An antibody Fv against a PadR family regulator from Actinoplanes

The site on this PadR family transcriptional regulator posed a mixed chemical problem. Leucine-rich helical surface lay next to a loop in which glycines, a glutamate, a lysine and an arginine followed in close succession. A binder had to cover the greasy part while accommodating opposite charges only a few residues apart. All the structures and binding effects described here were computed, and none was measured.

The target sequence, which may be a single domain of the protein: MPEPTLLILTALSAQPLHGYGIVQSVLLLSGGEVKLRPGLLFGALDRLDQQGLIAVDREDEVGGRVRRYYRLSDRGAAVLAAQPRPRATVAVRPSLAGGAA

The starting Fv: VH: QVQLVQSGAEVKKPGASVKVSCKASGYTFNTLNISWVRQAPGQGIEWMGWIIALVGLTNYAQKVQGRVTMTTDRSTSTAYMDLRSLRSDDTAVYYCARNLGGFGSDSDYYQARQVWGQGTTVTVSS VL: DVVMTQSPLSLPVTLGQPASISCRSSQSLLDDDGDTYLNWFQQRPGQSPRRLIYKASNRASGVPDRFSGSGSGTDFTLKISRVEAEDVGFYYCMQTLGKTRTFGGGTKVEIK

Backbone model:
């Protein structure tokens, strides 16, 4: 499994996030070393969705734009659990979370 | 307070390998990004690579690609740098560092807490 | 890899006077996000390095305001407005835009 994918799944294991929230969570989880560029981010999200590892959690309208939130699927959680016990030991800032979570 | 404590000095012959350890204390190892640099006598600083402890993702400098392996042991909060096929120009002080630098701001968690190990001298001589 | 070139290699300075160090990259360090990924480090004699400046112009926490960074694209400058005795040592620029990290060759700052 590509390691940037593993960081994305880890970020979503804590709560649903929109694209910007995923970028910030991955940046924090990687200690500032991994910054997901928009093209790489959306390509990865599309691939993970097609594989059934993530799903759209909800969509909100913010400033006239649709903001899409993603969640970890049951299959995605199983894939993540099969890895060497990665945990989100770095707290995700509340401002990165989308919605109630 | 966060500390990085490195293993002691090593003297090696050309062709051997060296494995330098870097033990983190003061918080959980799983939150550490560990970078490795080296500094040859009278020379500047050379970046060797980094490892993201949480997922084991590595990235190496081109000059040492193929000769270096960076690993972690989460149970002991220790990072390792294994450099193989040693040459005399690998003689240097090797440092591990937490949050060497990246894309975040100083207000980000990782940037505000940069920590360096004390250095490990590796001497490669025939 | 991005090549980083510093000048001068050695910079003798007078206490209380300004000092300036140049760094040039082989390619632009400006990212699509509008930030420029260049850092400055200080290494005092016998010590580990420490970060002074990140993203070209931002002082790291705890760094005195006599240190400032400027520049964009491929040309960067670290300035010390009034040199103090504790500023003696080596200064390095480092790029973090690419997949790898590369340091400049260093500039030795010493008192005349």
């Amino acid at each position: 499994m590509p390691e940037p994918t593993l960081l994305i799944l880890t970020a979503l294991s804590a709560q649903p996030l929109h694209g910007y929230g995923i970028v910030q969570s991955v940046l924090l989880l990687s200690g500032g070393e991994v910054k997901l560029r928009p093209g790489l981010l959306f390509g990865a999200l599309d691939r993970l969705d097609q594989q059934g590892l993530i799903a759209v959690d909800r969509e909100d309208e913010v400033g006239g734009r649709v903001r899409r939130y993603y969640r970890l699927s049951d299959r995605g959680a199983a894939v993540l659990a099969a890895q060497p016990r990665p945990r989100a030991t770095v707290a995700v800032r509340p401002s990165l979370a989308g919605g109630a979570a | 307070q966060v500390q990085l404590v490195q293993s002691g000095a090593e003297v090696k012959k050309p062709g051997a390998s060296v494995k330098v350890s870097c033990k983190a204390s003061g918080y959980t190892f799983n939150t550490l990004n560990i970078s490795w640099v080296r500094q040859a006598p009278g020379q500047g600083i050379e970046w060797m690579g980094w490892i993201i402890a949480l997922v084991g993702l590595t990235n190496y400098a081109q000059k040492v690609q193929g000769r270096v392996t960076m690993t972690t042991d989460r149970s002991t909060s220790t990072a390792y740098m294994d450099l193989r096929s040693l040459r005399s120009d690998d003689t240097a002080v090797y440092y591990c560092a937490r949050n060497l630098g990246g894309f975040g701001s100083d207000s980000d968690y990782y940037q505000a807490r940069q920590v360096w190990g004390q250095g490990t001298t590796v001497t490669v001589s025939s | 890899d991005v090549v980083m070139t510093q000048s001068p290699l050695s910079l003798p300075v007078t206490l209380g006077q300004p000092a300036s160090i140049s760094c040039r990259s082989s390619q632009s360090l400006l990212d699509d996000d509008g930030d420029t990924y260049l850092n400055w480090f200080q290494q005092r004699p016998g010590q580990s390095p420490r970060r002074l400046i990140y993203k070209a112009s931002n002082r790291a926490s705890g760094v005195p305001d006599r240190f400032s960074g400027s520049g964009s694209g491929t040309d960067f400058t670290l300035k010390i407005s009034r040199v103090e005795a504790e500023d003696v040592g080596f200064y390095y620029c480092m790029q973090t835009l690419g997949k790898t990290r590369t340091f400049g060759g260093g500039t030795k700052v010493e008192i005349k």

Numbering runs sequentially along each chain and follows no antibody scheme. Binder residues are marked heavy or light, and all other residues belong to the target.

In the starting model, heavy CDR-H2 met the hydrophobic surface, with heavy V55 against L6 and L7, heavy I52 against S30, and heavy W50 over E33 and V34. Heavy CDR-H3 lay along the glycine-containing loop, and the light chain supplied salt bridges to E33, K35 and R37. Each design was made from the best one so far, called the template, and compared with it.

Design 1. Heavy N33R changed a CDR-H1 asparagine that only grazed the target's S30 and G31. The modelled interaction became much weaker. No reliable pose emerged, so there were no new contacts to inspect. A long, charged side chain may have been hard to accommodate so close to the backbone of the target's loop.

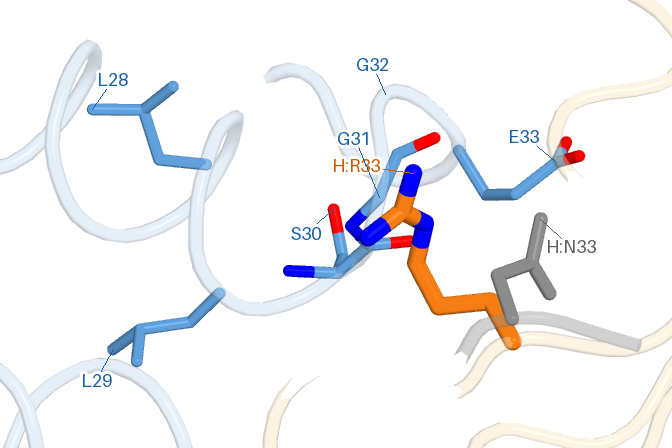
Heavy N33R laid onto the earlier design's pose near target L28 to E33, with the old side chain gray, the new one orange and target residues blue. Dashes in these pictures mark polar contacts in a single prediction; the discussion ignores those that don't recur across predictions.

Design 2. Heavy N33K put lysine at the same position beside S30 and G31. This weakened the modelled interaction, and again the complex could not be placed with confidence. The loss was smaller than with arginine, but together the results suggested that a long cation did not suit this spot, even with the target's E33 nearby.

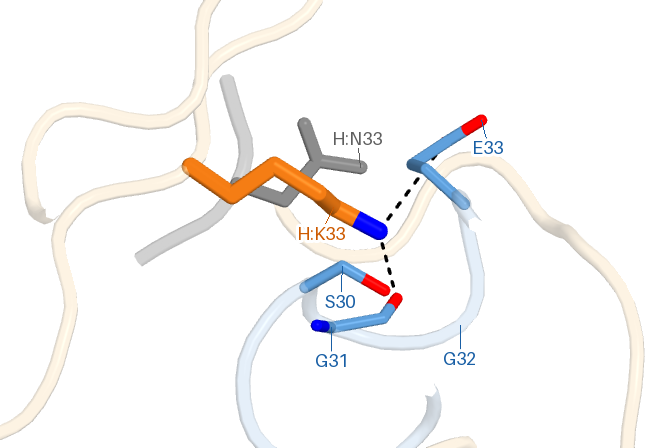
Heavy N33K with target S30, G31, G32 and E33.

Design 3. Heavy S35R replaced a small CDR-H1 residue at the edge of contact with the target's E33. A large drop in the modelled interaction followed, with no dependable pose. Arginine complements glutamate in charge, but this position usually lies low in an antibody's combining site, where there was probably too little room for it.

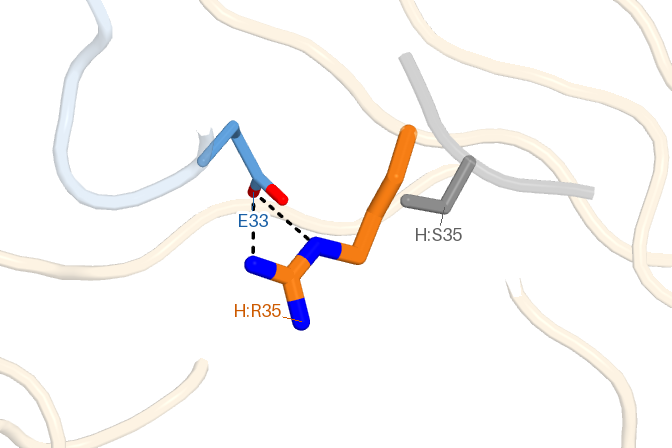
Heavy S35R with target E33.

Design 4. Light D31E lengthened a CDR-L1 aspartate that formed a salt bridge with the target's R37. The modelled interaction was weaker, and the pose was uncertain. Since the charge was unchanged, the likely problem was the reach or added flexibility of the longer side chain.

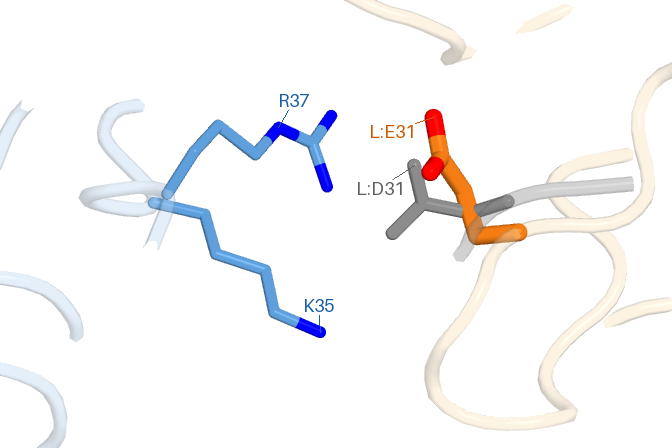
Light D31E laid onto the earlier design's pose, with target K35 and R37.

Design 5. Heavy L57I moved the branch point of a CDR-H2 side chain that brushed E3 and V34. The modelled interaction stayed about the same, and the change was not kept. In a shifted pose, the isoleucine rested against E3, L6 and L7, while heavy V55 lost its hold on those leucines. One hydrophobic residue seemed to have taken over from another with no net gain.

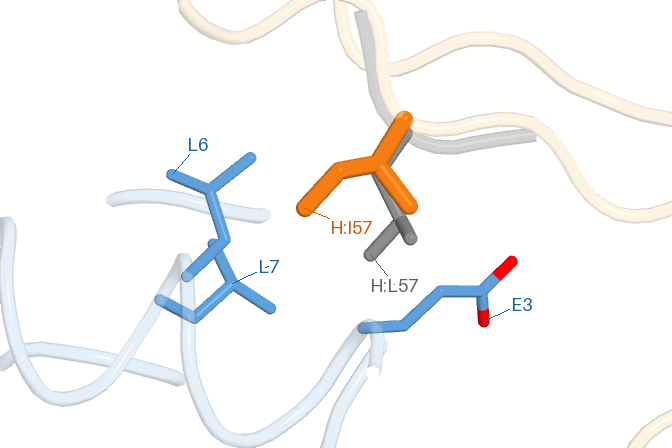
Heavy L57I with target E3, L6 and L7, the old binder laid onto the new pose.

Design 6. Heavy F103K altered a CDR-H3 residue that lay against E33 and K35 and made a backbone-to-backbone hydrogen bond with G32. The modelled interaction weakened sharply, and no trustworthy pose was found. A phenyl ring can cover the aliphatic stems of charged side chains. Lysine presumably did that less well, while bringing positive charge toward the target's K35 and R37.

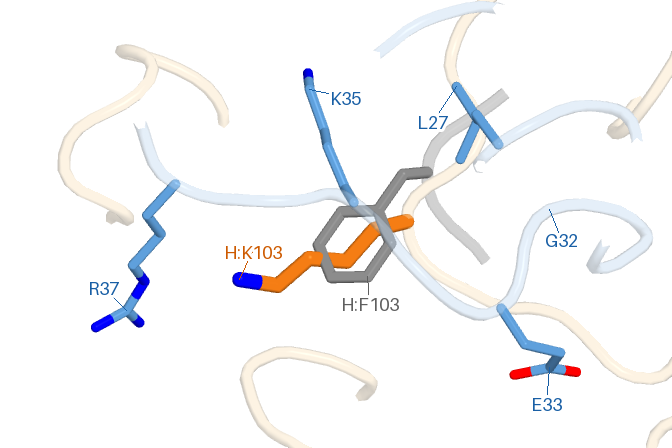
Heavy F103K with target L27, G32, E33, K35 and R37.

Design 7. Heavy F103H + light D31W changed both the phenylalanine on the G32 to K35 stretch and the aspartate paired with R37. The result was a far weaker modelled interaction, without a settled pose. A more polar ring and the loss of an acid could each have hurt, but their effects could not be separated.

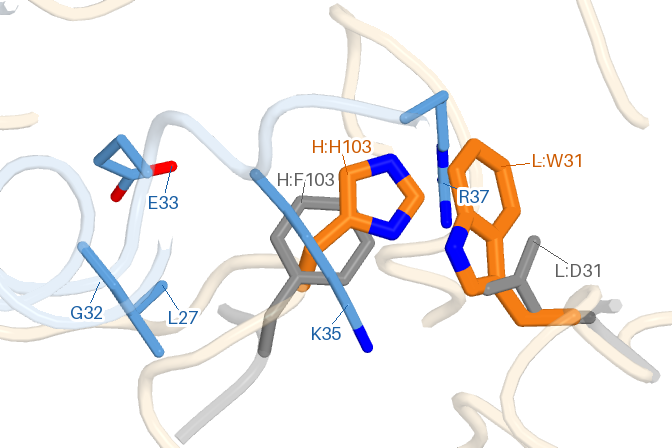
Heavy F103H + light D31W laid onto the earlier design's pose, with target L27, G32, E33, K35 and R37.

Design 8. Light R101K exchanged one base for another at the CDR-L3 position that formed a salt bridge with the target's E33. The modelled interaction grew stronger, and this design became the template. Lysine kept the bridge to E33, and light D32 gained one to R37. The smaller charged group may have let the light chain settle more favorably against the target's loop.

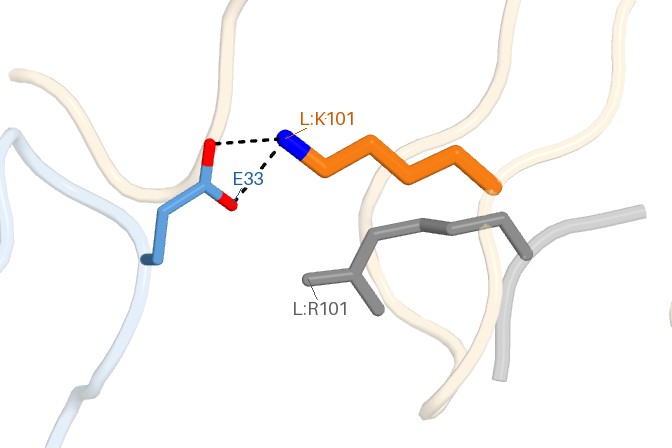
Light R101K with target E33.

Design 9. Heavy N30T + heavy I52L changed an asparagine in marginal contact with A88 and V90 and the isoleucine resting on S30. Together they made the modelled interaction weaker. The pose shifted, leaving the threonine without a persistent contact, while the leucine still met S30. Either the lost peripheral contact or the altered side-chain shape could have been responsible.

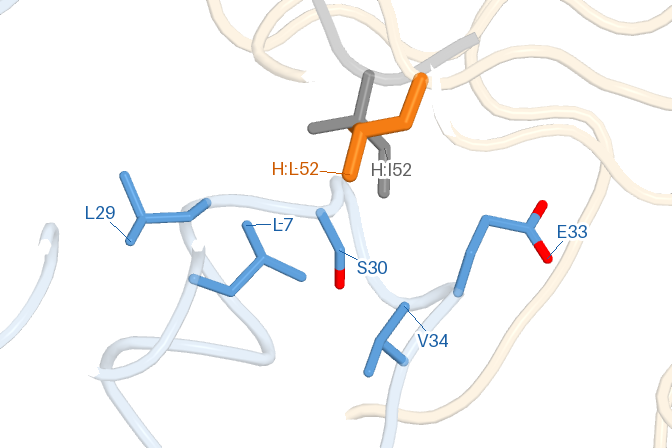
Heavy I52L with target L7, L29, S30, E33 and V34.

Design 10. Light D33W put a large aromatic residue in place of an aspartate paired with the target's K35. There was no appreciable change in the modelled interaction, and the template was retained. The Fv adopted a different pose, with the tryptophan against H18 and Y20. Aromatic contact there may have offset the lost salt bridge, but the result said little about whether tryptophan would fit the original arrangement.

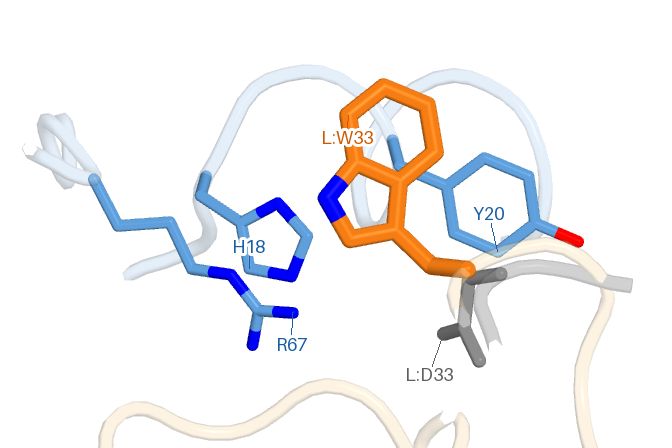
Light D33W with target H18, Y20 and R67, the old binder laid onto the new pose.

Design 11. Light D31S + light K101N neutralized an aspartate that now bridged both K35 and R37, along with the lysine paired with E33. The modelled interaction fell off steeply, and no convincing pose remained. Short neutral side chains probably could not replace the charge pairing across this loop, although the share of each change was unknown.

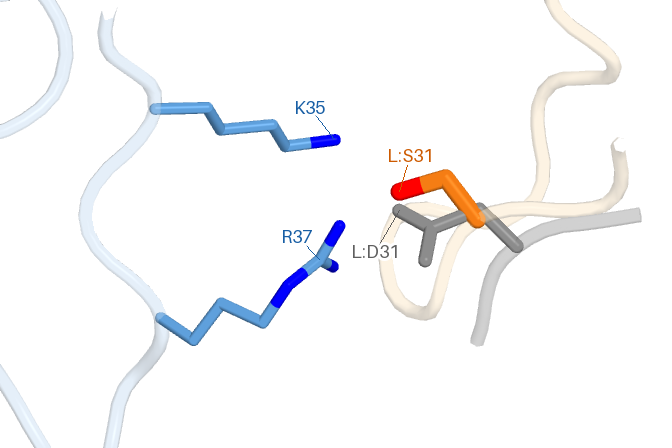
Light D31S laid onto the earlier design's pose, with target K35 and R37.

Design 12. Heavy F103K was tried again, now on the template carrying light R101K, where the phenylalanine contacted K35 and hydrogen-bonded to G32 through its backbone. The modelled interaction was weaker. This time a shifted pose could be examined. The lysine preserved the backbone bond and the K35 contact, but its charge sat close to R37, and light D31 lost its bridge to K35. That supported the inference that a cation here disturbed the pairing between the target's bases and the light chain's acids.

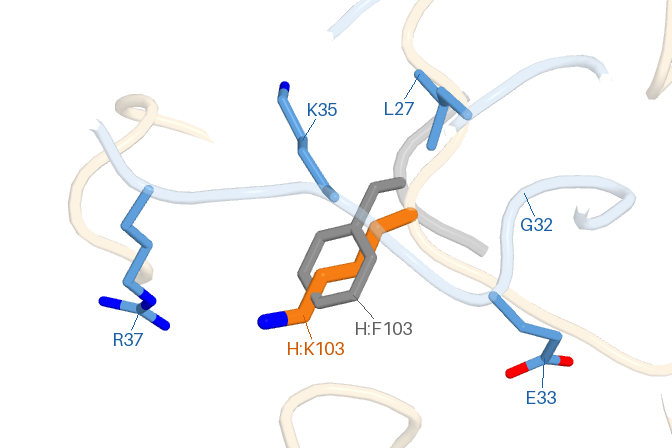
Heavy F103K with target L27, G32, E33, K35 and R37.

Design 13. Heavy Y110L + light L97Q replaced a CDR-H3 tyrosine lying over G31 and G32 and a CDR-L3 leucine that just reached R37. The pair strengthened the modelled interaction, and both changes were carried forward. The new leucine made no lasting target contact, and the glutamine remained only marginally in touch with R37. These contacts did not explain the gain, and neither change was tested alone.

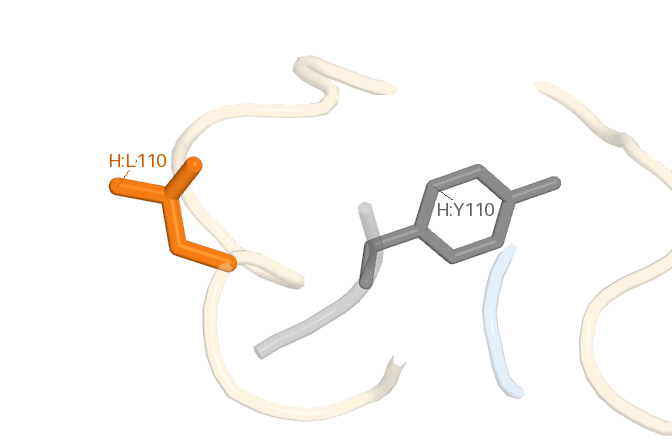
Heavy Y110L, with the old binder laid onto the new pose and no target residue close enough to be drawn.

Design 14. Heavy L54R introduced a charge where a CDR-H2 leucine sat against the target's L29. The modelled interaction became much weaker. The arginine only skimmed T10, S13 and R85, and the pose moved. Heavy N33 gained contact with S30 and G31, and heavy V55 with T10, but heavy W50 lost a hydrogen bond to E33, and heavy L57 and heavy N59 came away from P2. Giving up a leucine-to-leucine contact for a charge with no acidic partner apparently unsettled the rest of the loop.

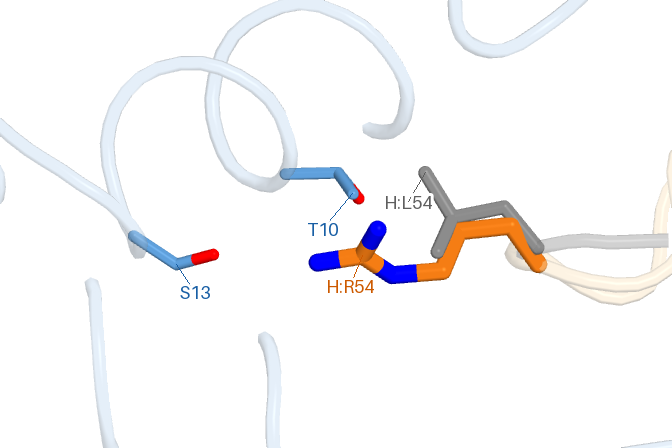
Heavy L54R with target T10 and S13, the old binder laid onto the new pose.

Design 15. Heavy S35N returned to the serine that was scarcely in contact with the target's E33. A stronger modelled interaction resulted, and the change joined the template. Asparagine formed a hydrogen bond to E33, while a shift in pose cost the contacts of heavy R74 with P86 and light K99 with M1. The amide was probably long enough to reach the glutamate yet compact enough to fit where arginine had not.

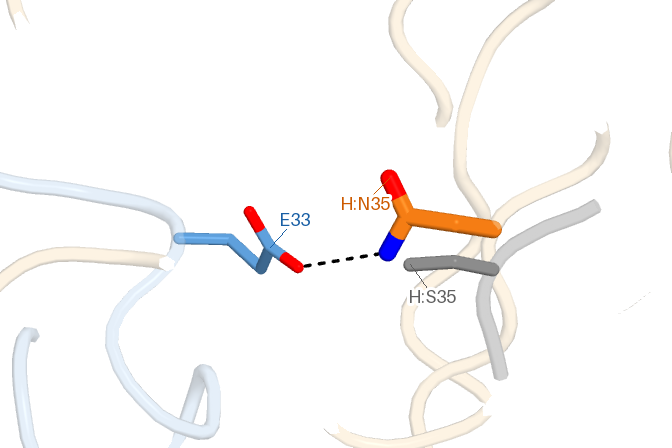
Heavy S35N with target E33.

Design 16. Heavy L57T changed the leucine that by now lay against P2 and E3. This left the modelled interaction far weaker. Threonine made only a glancing contact with E3, and the return of heavy R74 to P86 in the shifted pose did not compensate. Since isoleucine had been tolerated on an earlier template, the likely shortcoming was threonine's smaller size and polarity, rather than its branching.

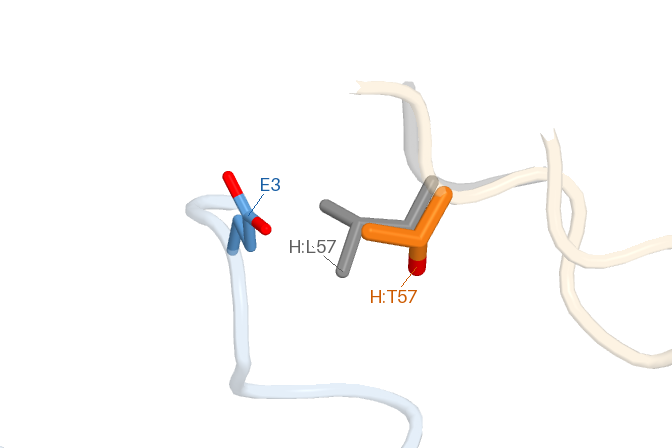
Heavy L57T with target E3, the old binder laid onto the new pose.

Design 17. Light D33Y substituted tyrosine for the aspartate bridging to K35. The modelled interaction weakened greatly. The Fv took up a different pose, with the tyrosine against the target's Y20. As with tryptophan, an aromatic residue here gave up the salt bridge and accompanied a repositioning of the binder. The smaller ring may have recovered less in exchange, but the templates also differed, so the cause of the contrast was uncertain.

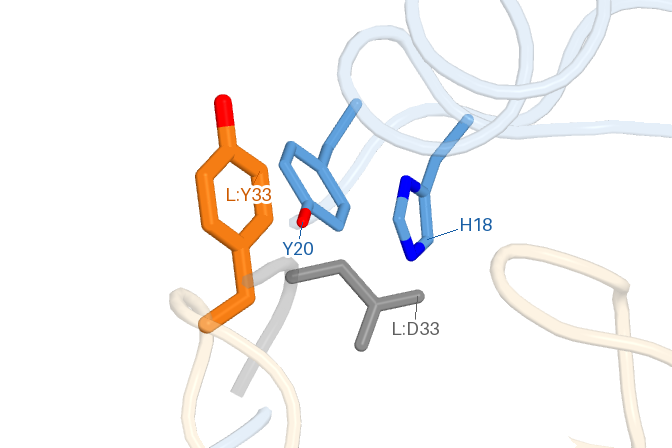
Light D33Y with target H18 and Y20, the old binder laid onto the new pose.

Design 18. Heavy V55S replaced the valine seated on L6 and L7 with a small polar residue. The loss in the modelled interaction was large. Serine still touched both leucines, and the shifted pose even added contacts of heavy I52 with E33 and heavy Y109 with L28. Proximity alone therefore did not account for the result, and a hydroxyl was probably a poor substitute for valine's methyl groups on this greasy patch.

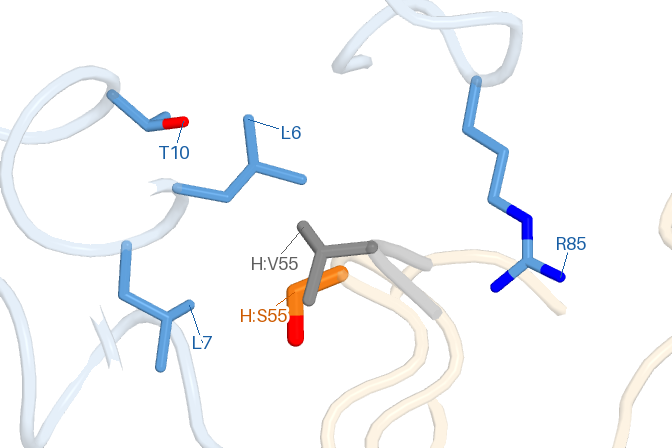
Heavy V55S with target L6, L7, T10 and R85.

The best design overall was design 15, carrying heavy S35N + heavy Y110L + light L97Q + light R101K. Its modelled interaction was much stronger than that of the starting Fv, although the predicted interface was only moderately confident.

Its sequence: VH: QVQLVQSGAEVKKPGASVKVSCKASGYTFNTLNINWVRQAPGQGIEWMGWIIALVGLTNYAQKVQGRVTMTTDRSTSTAYMDLRSLRSDDTAVYYCARNLGGFGSDSDYLQARQVWGQGTTVTVSS VL: DVVMTQSPLSLPVTLGQPASISCRSSQSLLDDDGDTYLNWFQQRPGQSPRRLIYKASNRASGVPDRFSGSGSGTDFTLKISRVEAEDVGFYYCMQTQGKTKTFGGGTKVEIK

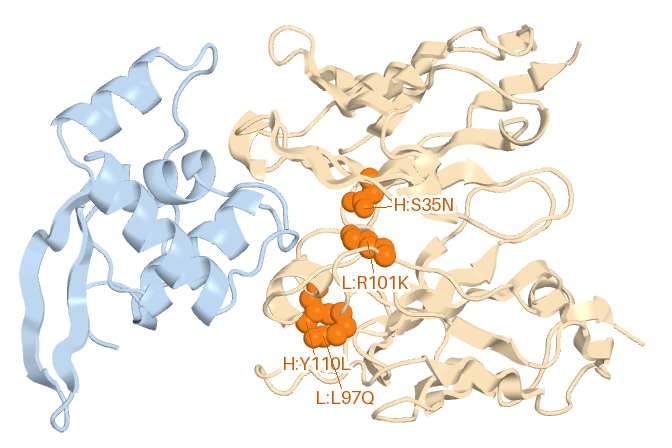
The whole final complex, with the target pale blue, the binder pale orange and the side chains that differ from the start shown as orange spheres.

The predictions favored a binder that matched the two chemistries of the site separately. The nonpolar surface called for hydrophobic side chains in CDR-H2: heavy L54 on L29 and A88, heavy V55 on L6 and L7, and heavy L57 on P2 and E3. Heavy W50 and heavy I52 continued that cover over V34 and S30, though neither was tested alone.

On the charged loop, the predictions favored closely fitted partners. The target's E33 took hydrogen bonds from heavy N35 and heavy W50 and a salt bridge from light K101, where lysine did better than arginine. K35 and R37 were met by the acidic cluster of light D31, light D32 and light D33, with aspartate preferred to glutamate at light 31. Phenylalanine was the favored residue at heavy 103, beside K35 and backbone-bonded to G32.

The changes to avoid, by these predictions, were long cations at heavy 33, 35, 54 and 103, and small polar residues at heavy 55 and 57. Trading the light chain's charged residues for neutral or aromatic ones never improved the modelled interaction. The gains that could be traced to a single change both came from modest adjustments of side chains facing the target's E33.